Student: The target is a DNA-binding response regulator from Enterobacteriaceae, possibly just one domain of it: MISKKIIRIYVITDNYFLYYGIRELIYDSKVFESYTYNVEQTTKLPALIFYHKYHTQDIIITDNFLHCYAVSKYRPEKTLILPCNYDLDKYIECFNDLTNQDYLHSALYFKKLSSKETLLLTLFSEGATDDKIAIMLNITKKTISSHRRNILQKLNLKNRHELYMYALATKEGLYEHV

The starting design is a 64-residue minibinder: DEEEEARARAVEFLQELFQLFLKAVRRSGGGGSSEADRDELFRQFLSELFETFDEDEVADFFKE

Predicted complex (target, then binder):
Amino acid sequence: MISKKIIRIYVITDNYFLYYGIRELIYDSKVFESYTYNVEQTTKLPALIFYHKYHTQDIIITDNFLHCYAVSKYRPEKTLILPCNYDLDKYIECFNDLTNQDYLHSALYFKKLSSKETLLLTLFSEGATDDKIAIMLNITKKTISSHRRNILQKLNLKNRHELYMYALATKEGLYEHV
Amino acid sequence: DEEEEARARAVEFLQELFQLFLKAVRRSGGGGSSEADRDELFRQFLSELFETFDEDEVADFFKE
Repeated sequence: MISKKIIRIYVITDNYFLYYGIRELIYDSKVFESYTYNVEQTTKLPALIFYHKYHTQDIIITDNFLHCYAVSKYRPEKTLILPCNYDLDKYIECFNDLTNQDYLHSALYFKKLSSKETLLLTLFSEGATDDKIAIMLNITKKTISSHRRNILQKLNLKNRHELYMYALATKEGLYEHV
Repeated sequence: DEEEEARARAVEFLQELFQLFLKAVRRSGGGGSSEADRDELFRQFLSELFETFDEDEVADFFKE
């Protein structure tokens, strides 16, 4: 009786070429030969994340902060979450960690923010007004608005409400940069 | 039984997410306080839910 470990791999994107590239990387990789696995393209987080008892390992590739937030709340530590913008070498490196059992839950890592951007997120999460931030940091409201736009782009956030949701979730410790 | 537990977790998560959304609106300096503004905010939340999560889970969240 032979039982391989099961890995479910979800590439959450509407970009078929990204999905195809990752799928081919996985098919060509010797890392996955010892597993029963499936690579799916989806546009939405699978409901499976709420069935923690039946999942041994999942790999979720996404740029969406809400996917990371959900995984942080409800998935066991064996879920690997990766961004969509790695090069091939970085994906291979992460997959090798999977087989070495030094598996890291990386739900928090999207892109590094500058020290100023991190400070602004903290102030946003505390409810500081733009007037107050302008005084504290000796910058204009126009500059604060520009930083918000840059942070939105870096984190692939869709709107102002997602930015403040991200800031609040980070303050609560649901995301920790590794 | 396990499906029921998973469904309960999904509902709990969506409730928490909605509370996070409301807090974010308050922290962002929220728009006007009219009913039209509240309806638009709720519509935005629903749109994000349907773009992000499975329709079955979202539908269960709105059951009474």

Where does it sit?

Tutor: Its first helix lies along target Phe50, Tyr69, Tyr74, Tyr164 and Met165, while its second runs past target Leu45, Leu66 and Asn159. All structures and binding changes here are computed predictions, not measurements. Each trial is compared with the reference, the best design so far.

Student: In the first helix, binder Arg9 touches target Phe50, His52 and Tyr74, hydrogen-bonding to the first two. In the second, Gln44 grazes target His161. Does R9F/Q44T strengthen, weaken or preserve binding?

Tutor: Preserves it, by this estimate. Phe9 keeps those neighbors without the hydrogen bonds, and Thr44 still grazes His161. Aromatic packing may substitute for the lost bonds.

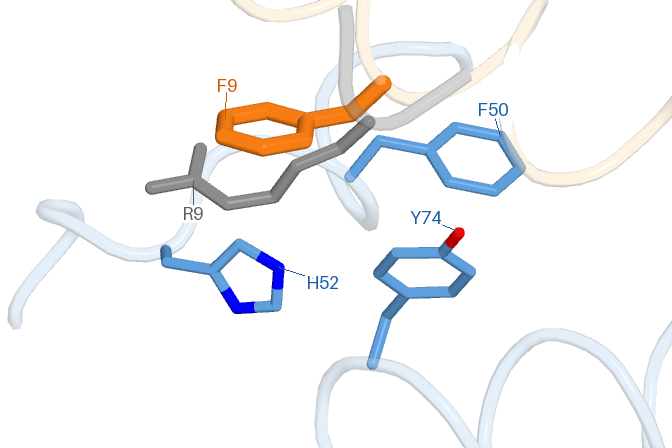
R9F beside target Phe50, His52 and Tyr74, with the old side chain gray, the new one orange and target residues blue. Each close-up shows one of several predicted models, with close polar atoms joined by dashes; the discussion ignores those that don't recur across predictions.

Student: Binder Phe13, in the first helix, nestles among target Phe50, Tyr69, Ala70 and Tyr74. Any binding penalty from F13Q?

Tutor: Yes, a predicted penalty, and no reliable placement of the binder emerges. A polar amide probably suits this hydrophobic pocket poorly.

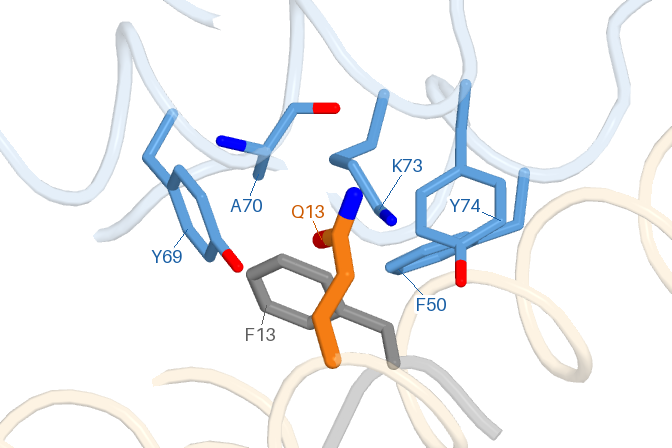
F13Q overlaid on the reference pose, with target Phe50, Tyr69, Ala70 and Tyr74.

Student: What would you expect if F13A replaced that same ring?

Tutor: Expect weaker binding, likely. Again the binder's placement is uncertain. Alanine is nonpolar, but presumably too small to fill the pocket.

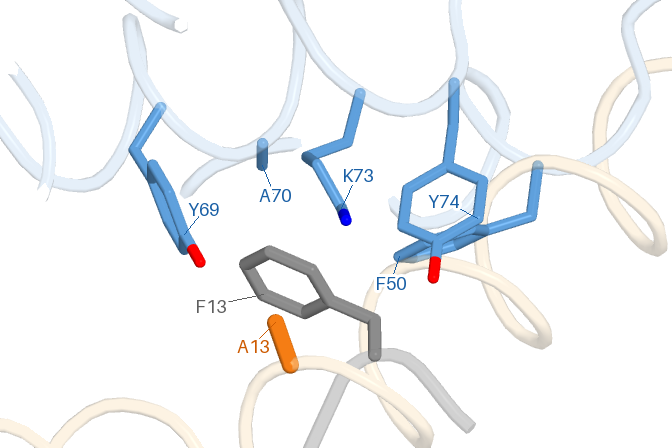
F13A overlaid on the reference pose, with target Phe50, Tyr69, Ala70 and Tyr74.

Student: F13V/E48A also changes binder Glu48, a second-helix residue that hydrogen-bonds to target Asn159 near the like-charged Glu162. Your best estimate?

Tutor: Binding is preserved, by this estimate. Val13 retains target Phe50, Ala70 and Tyr74 but loses Tyr69, and Ala48 just brushes target Leu66. A branched hydrophobe may fill enough of the pocket, though removing charge repulsion could be masking a cost.

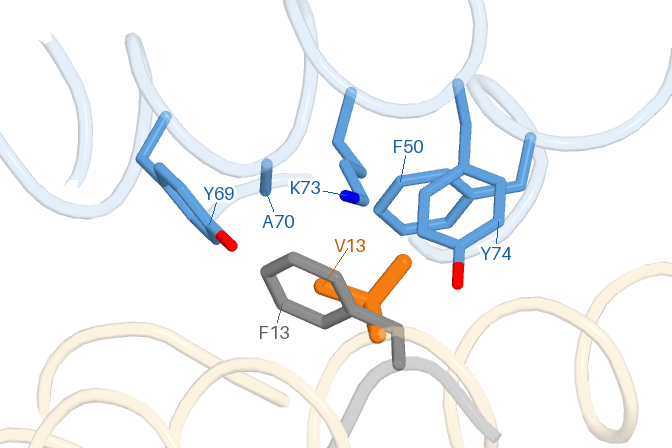
F13V with target Phe50, Tyr69, Ala70 and Tyr74.

Student: Binder Leu41, in the second helix, only skims target His161. Any penalty from L41A?

Tutor: None; it's a large predicted bonus, and this becomes the reference. Ala41 still skims His161, but binder Phe45 now meets target Met165, and binder Glu48 and Thr52 gain hydrogen bonds to target His161 and Asn64, respectively. Binder Val25 and Phe53 give up some packing. Perhaps the smaller side chain lets the second helix settle better.

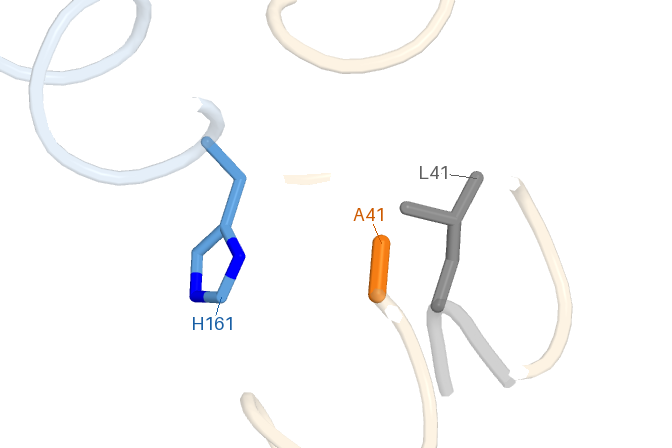
L41A near target His161, with the old binder overlaid on the new pose.

Student: Binder Gly31, in the loop after the first helix, has no lasting target contact. What would you expect from G31N?

Tutor: Expect roughly unchanged binding. Asn31 touches target Asp130 and hydrogen-bonds to its backbone, but a bond at the rim may only replace one to water. The reference stays.

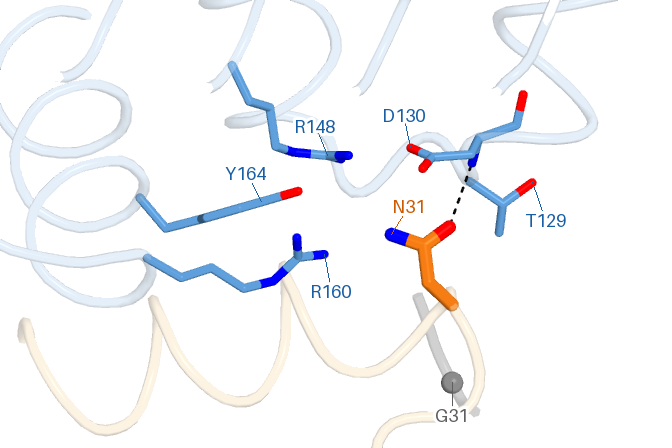
G31N near target Thr129 and Asp130, with the old binder overlaid on the new pose.

Student: Binder Gly30, in that loop, brushes target Thr129, and Ala41 skims target His161. Does G30H/A41M strengthen, weaken or preserve binding?

Tutor: Weakens it greatly, by this estimate, leaving no dependable pose. Renewed bulk at 41 would fit the leucine result, but His30 could also be responsible.

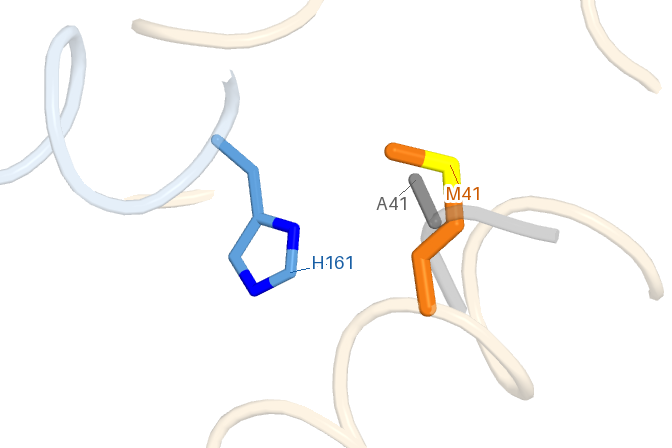
A41M overlaid on the reference pose, near target His161.

Student: Binder Glu2, starting the first helix, rests on target Tyr51. Binder Phe53, in the loop after the second helix, touches target Leu45 and makes a backbone hydrogen bond to Lys44. Any penalty from E2Q/F53L?

Tutor: Yes, a large one is predicted. Gln2 keeps Tyr51 and adds target Tyr54, but Leu53 has no stable contact, and nearby binder Phe50 and Thr52 lose hydrogen bonds. The ring may brace this region, though neither mutation is tested alone.

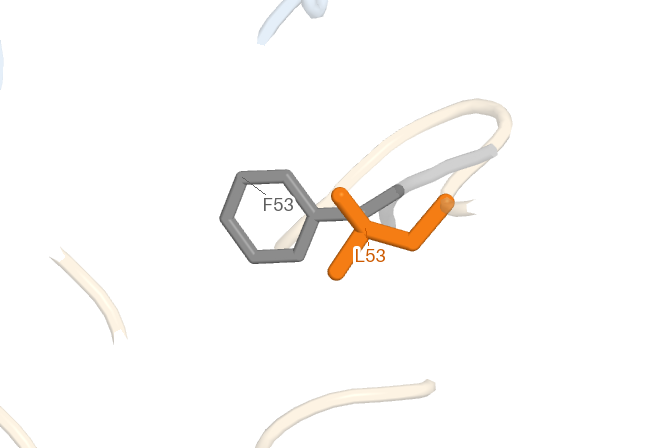
F53L, with the old binder overlaid on the new pose and no target residue close enough to draw.

Student: Binder Glu3, in the first helix, hardly reaches target Tyr51. Arg9 lies against target Phe50, His52 and Tyr74, bonding to Phe50's backbone. What would you expect from E3I/R9A?

Tutor: Expect much weaker binding, likely, with no trustworthy pose. Since phenylalanine was tolerated at 9, losing a large side chain is a plausible cause, but Ile3 may contribute.

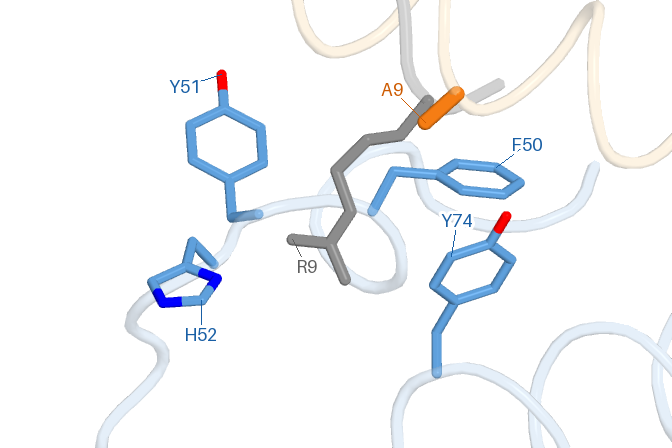
R9A overlaid on the reference pose, with target Phe50, Tyr51, His52 and Tyr74.

Student: Binder Ser28, ending the first helix, touches target Arg160 and Tyr164, with a backbone hydrogen bond to Arg160. How do you estimate S28E?

Tutor: It preserves predicted binding. Glu28 keeps both neighbors and trades the hydrogen bond for a salt bridge to Arg160. The cost of stripping water from the charges may cancel their attraction. The reference stays.

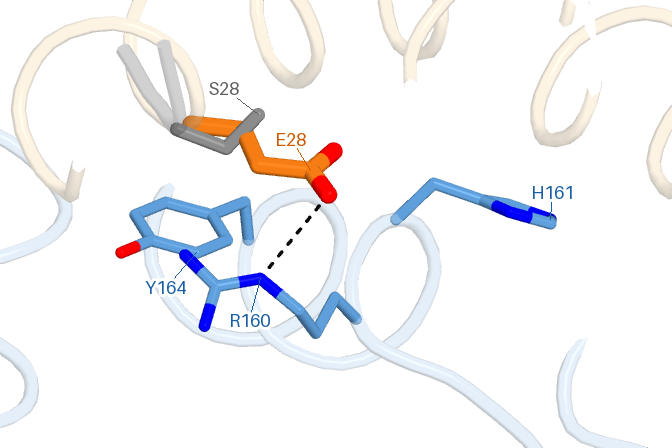
S28E with target Arg160, His161 and Tyr164.

Student: E3R/F50Y changes Glu3 again, along with the binder's own Phe50, a second-helix residue whose backbone hydrogen-bonds to target Lys44. Any penalty?

Tutor: None predicted, and no bonus either. Arg3 remains marginal to target Tyr51, and Tyr50 keeps the backbone bond. Neither side chain seems much engaged with the target.

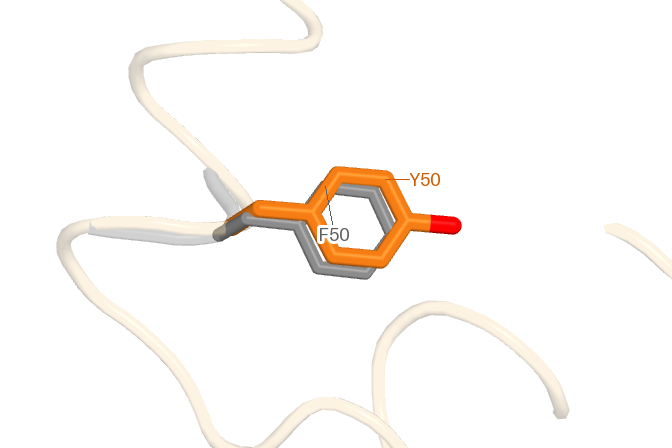
F50Y, with no target residue close enough to draw.

Student: Binder Phe21, in the first helix, presses against target His161 and Met165. What would you expect from F21L?

Tutor: Expect much weaker binding, likely. Leu21 keeps Met165 but loses His161. Binder Phe45 also leaves Met165, and Thr52 loses target Asn64 and Leu66 while gaining packing against Leu45. The ring probably both covers this patch and positions the second helix.

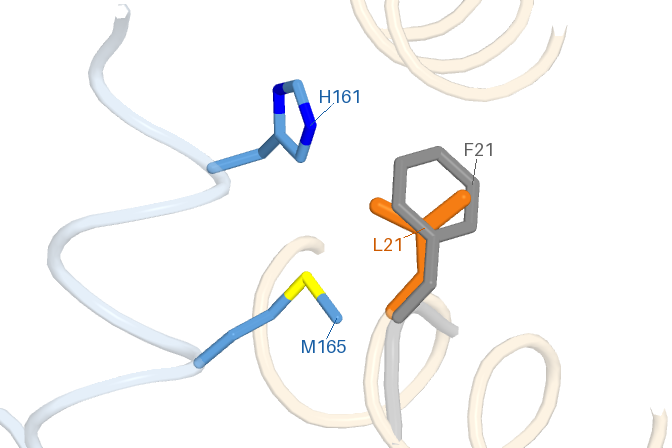
F21L with target His161 and Met165.

Student: Binder Gln44 lightly touches target Asn159 and His161. Does Q44S strengthen, weaken or preserve binding?

Tutor: Weakens it, by this estimate. Ser44 gains a hydrogen bond to Asn159, while binder Thr52 loses its bond to target Asn64 and its packing against His67. Threonine at 44 was tolerated earlier, alongside R9F, and the local contacts don't explain the drop.

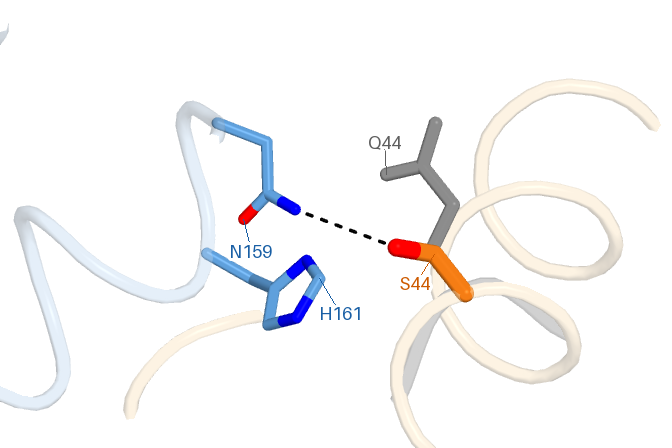
Q44S with target Asn159 and His161.

Student: Binder Ala10, in the first helix, sits against target Phe50, and Gly30 brushes target Thr129. Any penalty from A10M/G30A?

Tutor: None; it's a predicted bonus, and both mutations join L41A in the reference. Met10 stays against Phe50, Ala30 meets target Gly127, and binder Arg27 gains packing against target Ser125 and Glu126, though Thr52 and Phe53 lose some contacts. Methionine may cover the ring better, or alanine may steady the loop; the credit can't be divided.

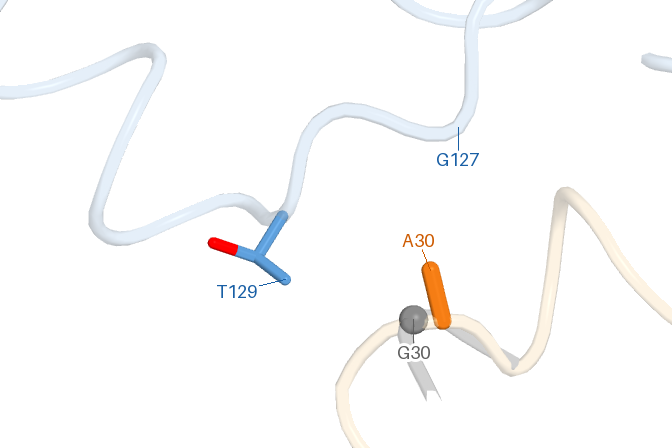
G30A with target Gly127 and Thr129.

Student: At the second helix's end, binder Glu51 hydrogen-bonds to target Asn64 and His67. Thr52 touches and hydrogen-bonds to target Leu45 and His67, pairing backbones with Leu45. What would you expect from E51D/T52N?

Tutor: Expect much weaker binding, likely. The binder shifts: Asp51 moves against target Lys44 and bonds to the backbones of Leu45 and Ala47, while Asn52 scarcely reaches Ala47. Binder Glu2 and Ala6 lose contacts too. Aspartate's shorter reach or the loss of threonine's methyl could unseat this end.

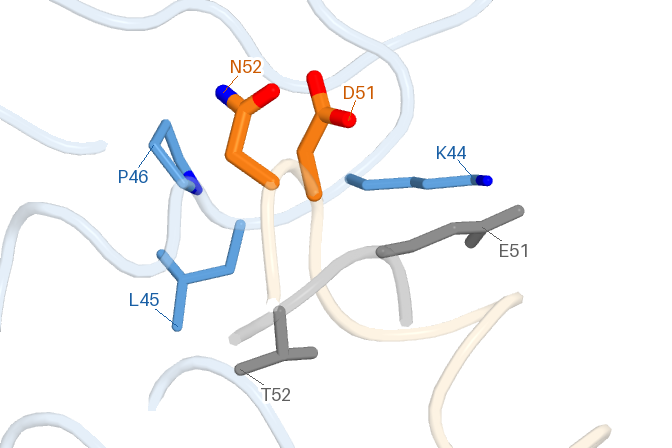
E51D/T52N near target Lys44, Leu45 and Pro46, with the old binder overlaid on the new pose.

Student: Which design is best overall?

Tutor: A10M/G30A/L41A, with a confidently modelled interface and far better predicted binding than the start: DEEEEARARMVEFLQELFQLFLKAVRRSGAGGSSEADRDEAFRQFLSELFETFDEDEVADFFKE

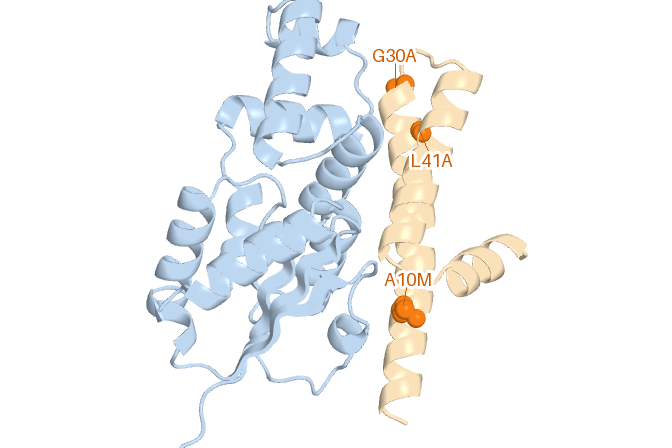
The final complex, with the target pale blue, the binder pale orange and side chains that differ from the start as orange spheres.

Student: What does this target want from a binder?

Tutor: The predictions favor a hydrophobic face on the first helix. Binder position 13 wants a sizable nonpolar side chain among target Phe50, Tyr69, Ala70 and Tyr74: phenylalanine, or possibly valine. Position 21 favors an aromatic ring against target His161 and Met165, with binder Leu17 and Leu20 covering the surface between. Position 9 seems to need bulk, and Met10 with Ala30 is favored as a pair.

On the second helix, the predictions favor alanine at 41 and retaining Gln44, Glu51 and Thr52, with Phe53 just beyond, though the evidence for those last three comes from paired mutations. They argue against bulk at 41, glutamine or alanine at 13, and leucine at 21. Extra polar contacts at the rim, as at 28 and 31, bring no predicted gain.